# Editing a nanobody against a clostridial DUF4911 protein

The target is a DUF4911 domain-containing protein from Clostridia.

Target sequence: MPDPFCIPVQVSPNHIDVFNKILEAYDNLALVTAVDPGQGRLVVRVTPDTRKDTLKLLQHMPFPVEIME

Starting nanobody (both chains are numbered sequentially): QVQLVESGGGVVQTGDSLMLSCTVSGHTSDIRLMGWFRQTPRKQREFVAAILTRTGSTIYGNSVKGRFTVSRDNAKNMVYLRMNSLKPEDTAVYFCAVFRLFFDPDGSLNPSFYWGQGTQVTVSS

Every structure and binding effect described here is a computational prediction, not a measurement.

## Mutant 1

Q: What do R54E in CDR2 and F99E and P111A in CDR3 do to the starting nanobody?

A: They bring a large predicted loss, with no reliable placement on the target. Originally, R54 forms a salt bridge with target D27, F99 lies against target I22, Y26 and L57, and P111 meets target K56, L57 and H60. The edits put an acid opposite an acid, charge a hydrophobic patch and shrink a contact. Any could contribute. The starting design remains the incumbent, the best so far.

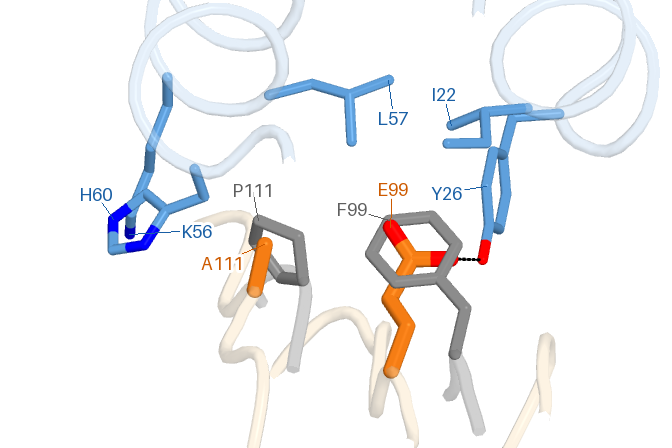
F99E and P111A near target I22, Y26, K56, L57 and H60, with old side chains gray, new ones orange and target residues blue. Here and below, any dashes link polar atoms that lie close in one sampled model; the discussion ignores those that don't recur across predictions.

## Mutant 2

Q: How does the nanobody respond to R100A and L101V in CDR3?

A: The pair is predicted to be tolerated, and the incumbent stays. Neither arginine nor alanine at 100 engages the target consistently. V101 touches target Y26 as leucine does, so a shorter hydrophobic side chain seems sufficient.

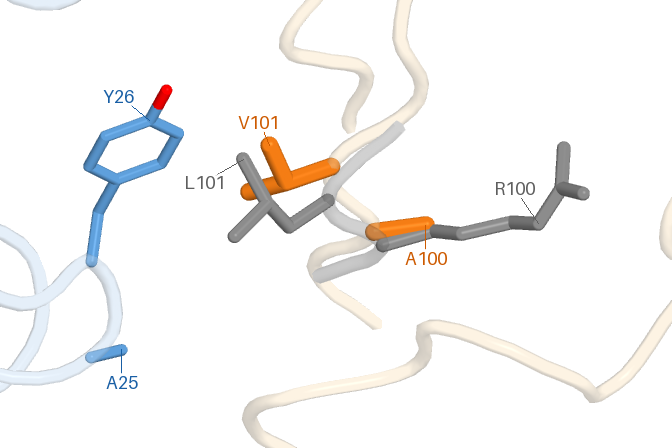
L101V and R100A, with target A25 and Y26.

## Mutant 3

Q: What follows from L52D in CDR2 with F113P in CDR3?

A: Predicted binding is about level, so neither edit is kept. L52 rests against target K21, which D52 only grazes. F113 covers target P62, whereas P113 just brushes target H60. New contacts elsewhere may compensate: binder F99 reaches P62, S57 hydrogen-bonds to K21, and the backbone of F47 bonds to target H15.

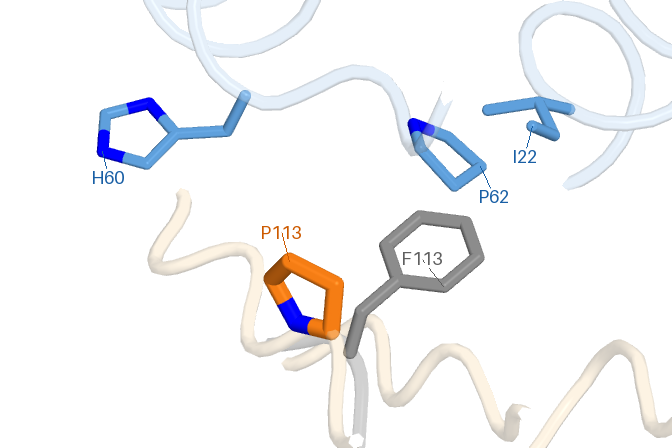
F113P, with target I22, H60 and P62.

## Mutant 4

Q: What is the effect of L109Y alone, in CDR3?

A: It is neutral in silico and is not adopted. Like leucine, tyrosine contacts target Y26 and D53 and makes a backbone hydrogen bond to target K56, but the backbone bond to D53 disappears. Binder S57 gains a bond to target K21, while F47 leaves target H15. The ring seems to fit without a net benefit.

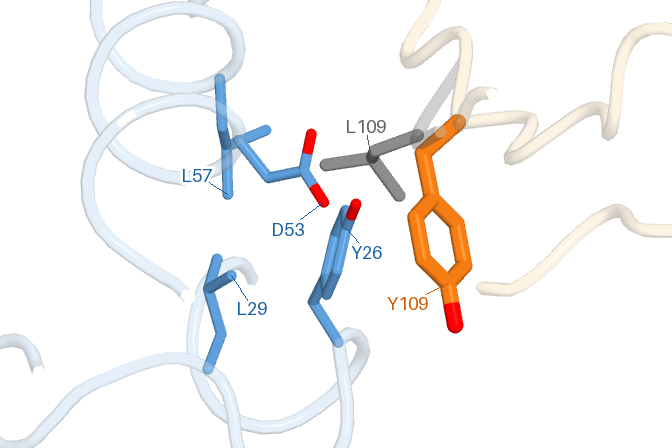
L109Y, with target Y26, L29, D53 and L57.

## Mutant 5

Q: How does R32H in CDR1 fare alongside L101Y and P111I in CDR3?

A: The set is predicted to be tolerated, leaving the incumbent in place. H32 gives up arginine's hydrogen bond to the backbone of target A25. Y101 supplies such a bond instead and touches both A25 and Y26, which may offset the loss. I111 preserves proline's contacts with target K56, L57 and H60, though binder L109 loses its backbone bond to target D53.

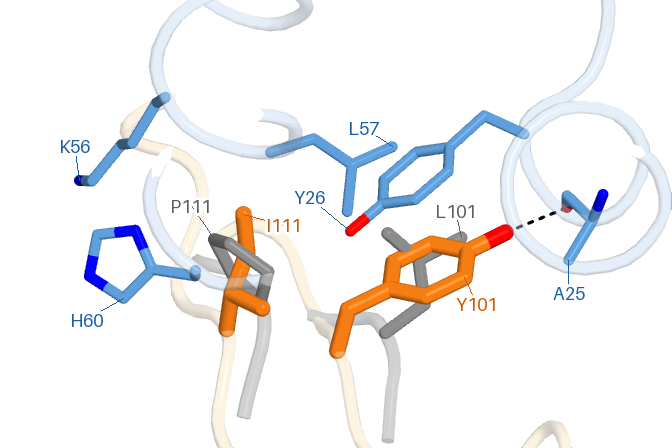
P111I and L101Y, with target A25, Y26, K56, L57 and H60.

## Mutant 6

Q: What happens with R100Y in CDR3?

A: The prediction hardly moves, and the edit is dropped. Tyrosine, like arginine and alanine, finds no lasting partner, suggesting that this side chain contributes little to the interface. Framework contacts from F47 to target H15 and from N62 to target N14 lapse without evident cost.

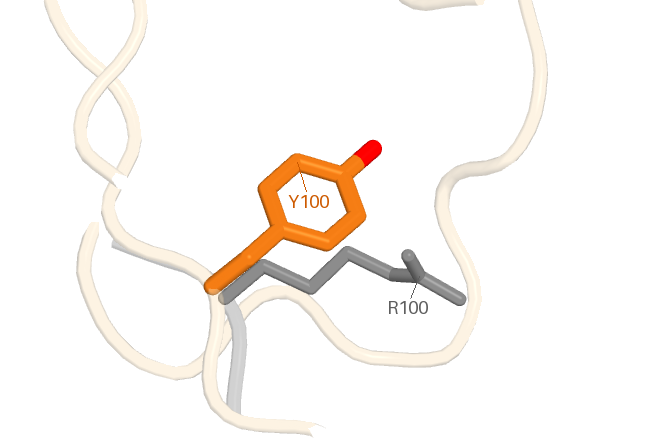
R100Y, with no target residue close enough to be drawn.

## Mutant 7

Q: What does I59M in CDR2 do?

A: It ties with the incumbent in silico and is not retained. Methionine lies along the same helical stretch as isoleucine, at target D17, V18 and K21, so either hydrophobic shape appears to serve. Elsewhere, binder L109 gains contact with target L29 and loses its backbone bond to target D53.

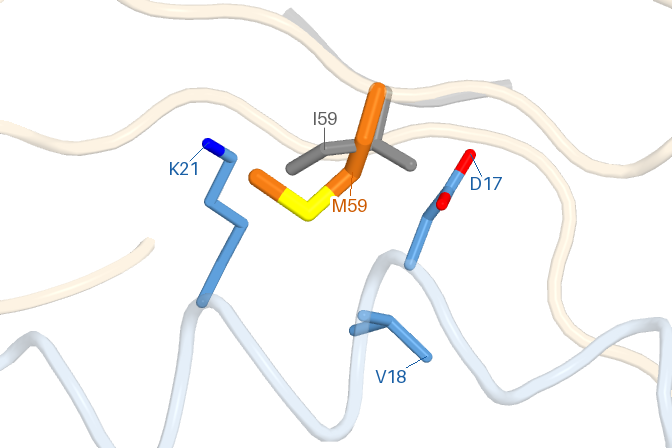
I59M, with target D17, V18 and K21.

## Mutant 8

Q: What comes of combining L52D in CDR2 with S108E and L109Y in CDR3?

A: The result is a large predicted gain, and this mutant becomes the incumbent. D52 replaces leucine's nonpolar contact with a salt bridge to target K21, which binder L33 and S57 now also engage. S108 only skims target D53, but the longer, acidic E108 forms salt bridges with target K52 and K56. Y109 retains the contact with target Y26 and the backbone bond to K56, while losing D53.

Matching acids to the target's lysines is a plausible explanation. However, L52D and L109Y each appear in earlier neutral mutants, and S108E is not tested alone, so the credit belongs to the combination.

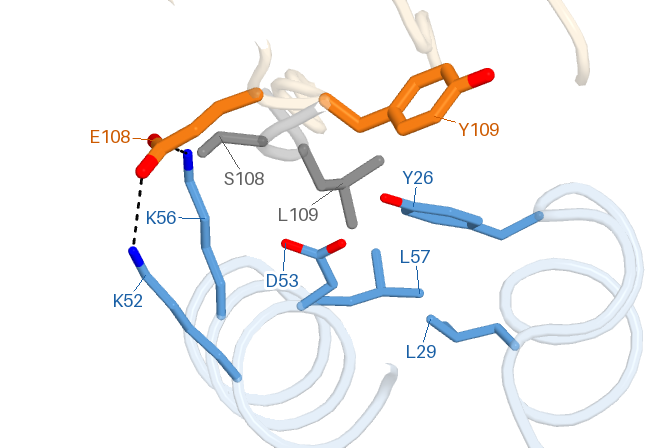
L109Y and S108E, with target Y26, L29, K52, D53, K56 and L57.

## Mutant 9

Q: How do R32M and L33E in CDR1, plus F99M in CDR3, compare with the new incumbent?

A: They underperform badly in silico, yield no trustworthy complex, and are discarded. In the incumbent, R32 bonds to the backbone of target A25, L33 sits against target K21 and I22, and F99 covers target I22, A25 and L57. Methionine cannot make arginine's side-chain bond or reproduce phenylalanine's flat ring, and glutamate brings charge beside I22. Their separate effects are unknown.

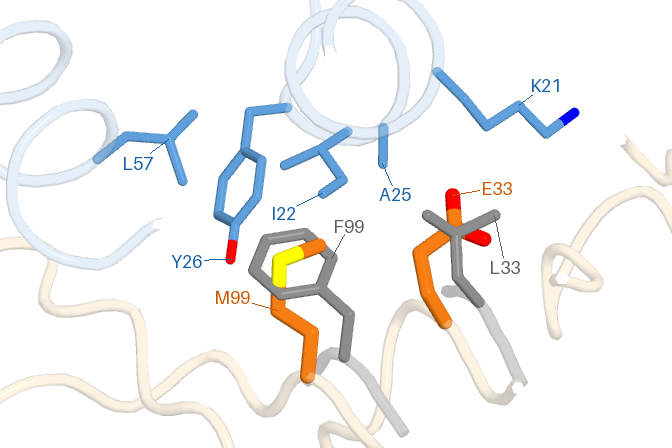
F99M and L33E, with target K21, I22, A25, Y26 and L57.

## Mutant 10

Q: What if CDR3 takes both E108Y and F113Y?

A: This is predicted to be damaging, so the incumbent stands. Y108 touches and hydrogen-bonds to target K52 but cannot reproduce glutamate's salt bridges to K52 and K56. Y113 adds a bond to the backbone of target H60 and contact with M61, yet leaves target I22, which phenylalanine reaches. Binder F99 also loses target L57, and Y109 loses its backbone bond to K56. These losses may together outweigh the new contacts.

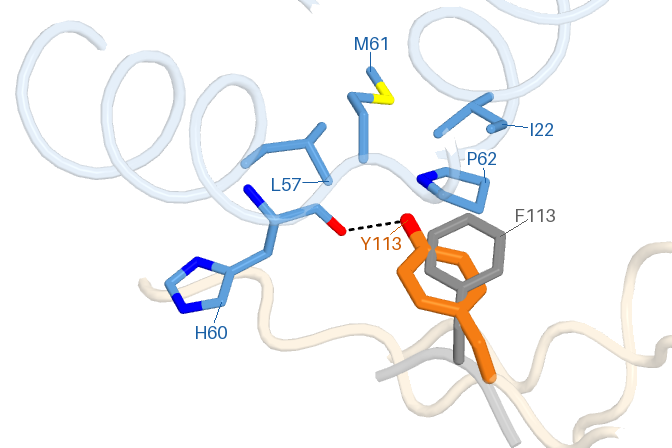
F113Y, with target I22, L57, H60, M61 and P62.

## Mutant 11

Q: What is the outcome when E108Y accompanies L33I in CDR1 and Y109I in CDR3?

A: The trio is predicted to be tolerated, but does not displace the incumbent. I33 keeps leucine's contacts with target K21 and I22. Y108 again forfeits the salt bridges, this time resting against target D53. I109 adds D53 and L57 to tyrosine's contact with target Y26, and its backbone bonds to D53 as well as K56, possibly compensating. Binder R54 also loses its salt bridge to target D27. Glutamate at 108 thus appears replaceable in some settings.

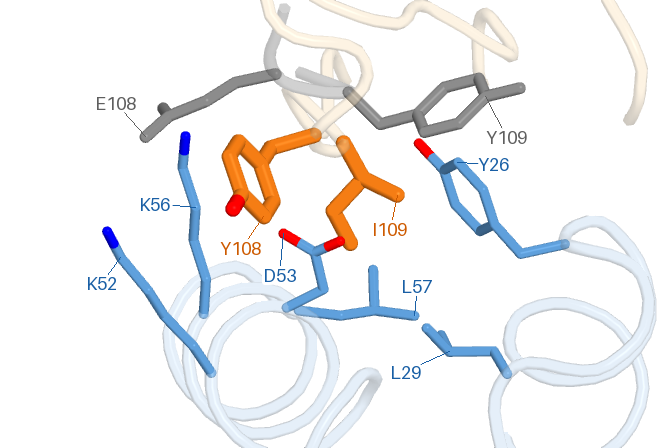
Y109I and E108Y, with target Y26, L29, K52, D53, K56 and L57.

## Mutant 12

Q: Where do L33K in CDR1 and D52I in CDR2 lead?

A: A large predicted loss follows, with the binding arrangement left uncertain, and both edits are rejected. In the incumbent, both positions face target K21. Isoleucine removes the salt bridge, while lysine puts a like charge near K21 and hydrophobic I22. Since the starting design accommodates leucine at 52, K33 is the likelier culprit, though it is not tested separately.

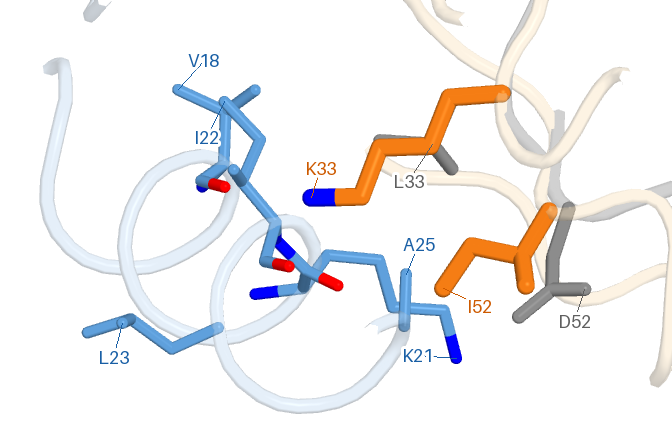
L33K and D52I laid onto the incumbent's pose, with target V18, K21, I22, L23 and A25.

## Mutant 13

Q: What do R32K in CDR1 and F103Y in CDR3 produce?

A: The pair outperforms the incumbent in silico and replaces it. F103 has no consistent partner, whereas Y103 leans against target D53 and hydrogen-bonds to it, a natural role for the added hydroxyl. Position 32 shifts from target A25 to Y26, with lysine contacting it and making a backbone hydrogen bond. Binder D52 gains a bond to Y26 and Y109 gains one to target D27, while R54 loses its links to A25 and D27. Either edit, or this wider rearrangement, could account for the improvement.

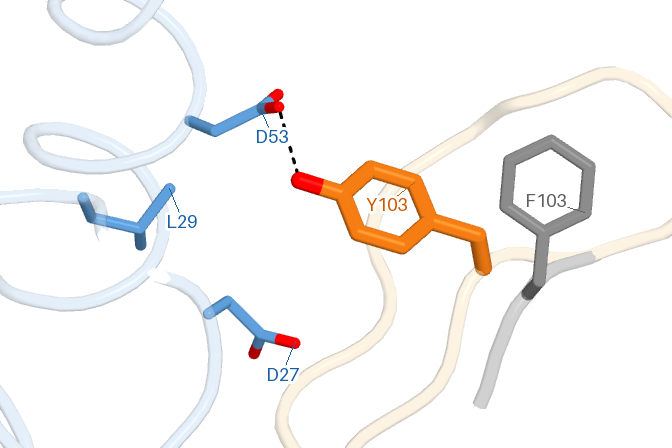
F103Y, with target D27, L29 and D53.

## Mutant 14

Q: What does F113W in CDR3 change?

A: It is predicted to be advantageous and is carried into the incumbent. Tryptophan keeps phenylalanine's contacts with target I22 and P62 and adds a hydrogen bond to the backbone of target H60, although binder F37 loses target F63. Y113 in mutant 10 also bonds to H60 but leaves I22. The indole ring may help by donating that bond while still covering the hydrophobic surface.

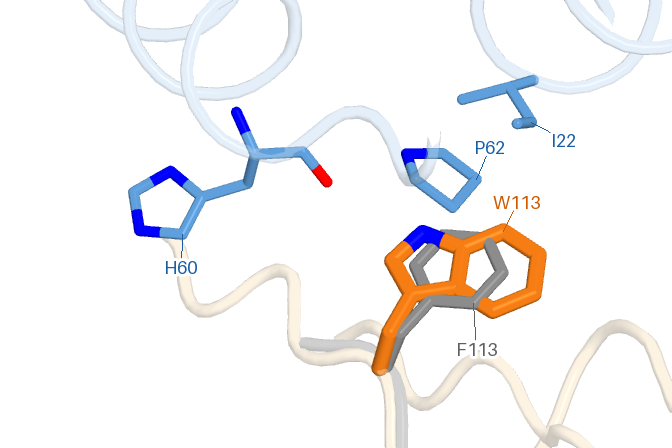
F113W, with target I22, H60 and P62.

## Mutant 15

Q: How does Y109V in CDR3 affect this incumbent?

A: Valine gives a predicted loss, so tyrosine stays. V109 still touches target D53 and L57 and keeps the backbone bond to K56. It loses tyrosine's hydrogen bond to target D27 and its contacts with D27 and L29, and binder K32 slips from target Y26 to A25. Leucine and isoleucine serve in earlier backgrounds, so valine may simply be too short, or tyrosine may matter more once it engages D27.

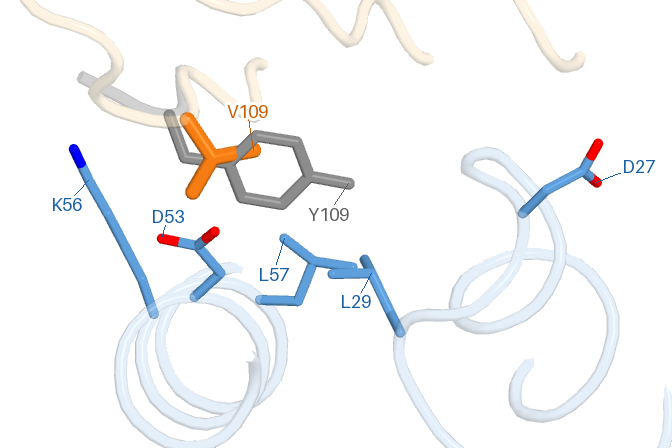
Y109V, with target D27, L29, D53, K56 and L57.

## Mutant 16

Q: What is the result of K32V in CDR1?

A: The mutant underperforms in silico, and lysine is retained. V32 keeps both the contact with target Y26 and the backbone hydrogen bond to it. Binder R54 gains contact with Y26, while Y109 loses target L57. These small shifts do not clearly explain the outcome.

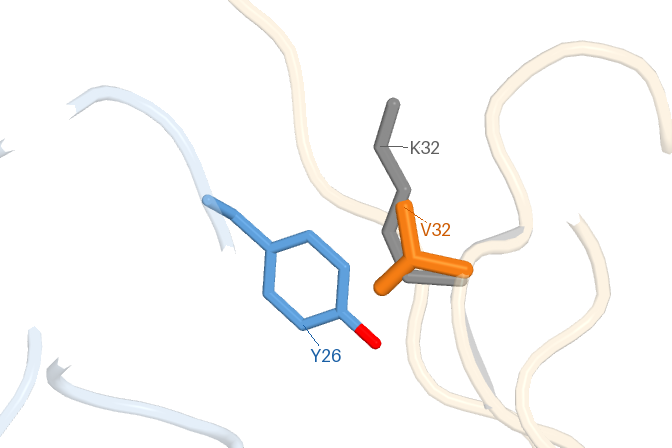
K32V, with target Y26.

## The best design and what the target favors

Mutant 14 is the best overall, with a confidently modelled interface and a large predicted gain over the start. It carries R32K, L52D, F103Y, S108E, L109Y and F113W.

Final sequence: QVQLVESGGGVVQTGDSLMLSCTVSGHTSDIKLMGWFRQTPRKQREFVAAIDTRTGSTIYGNSVKGRFTVSRDNAKNMVYLRMNSLKPEDTAVYFCAVFRLFYDPDGEYNPSWYWGQGTQVTVSS

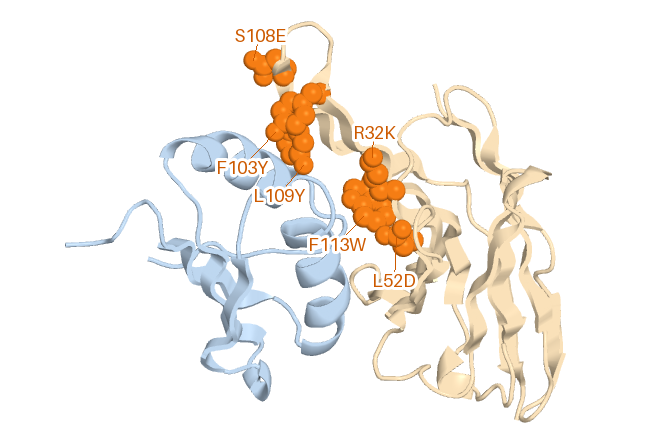
The final complex, with the target pale blue, the binder pale orange and side chains that differ from the start as orange spheres.

The predictions favor hydrophobic cover for target I22, L57 and P62, supplied by binder F99 and W113, with tryptophan also bonding to the backbone of target H60. Binder L33, I59, L101 and P111 add nonpolar contacts and accept some hydrophobic replacements within the mutants tried. Framework F47 sits against target H15 and V18, and F37 and W115 against P62. Position 100 appears permissive.

Around this surface, the predictions favor complementary polar groups: acids at binder 52 and 108 facing target K21 and K52, tyrosines at 103 and 109 bonding to target D53 and D27, and lysine at 32 beside target Y26. Most of these arrive in combinations and are best kept together.

The predictions disfavor valine at binder 32 or 109. They also suggest avoiding charge at 33 and replacement of F99, although that evidence comes only from mutants with several edits.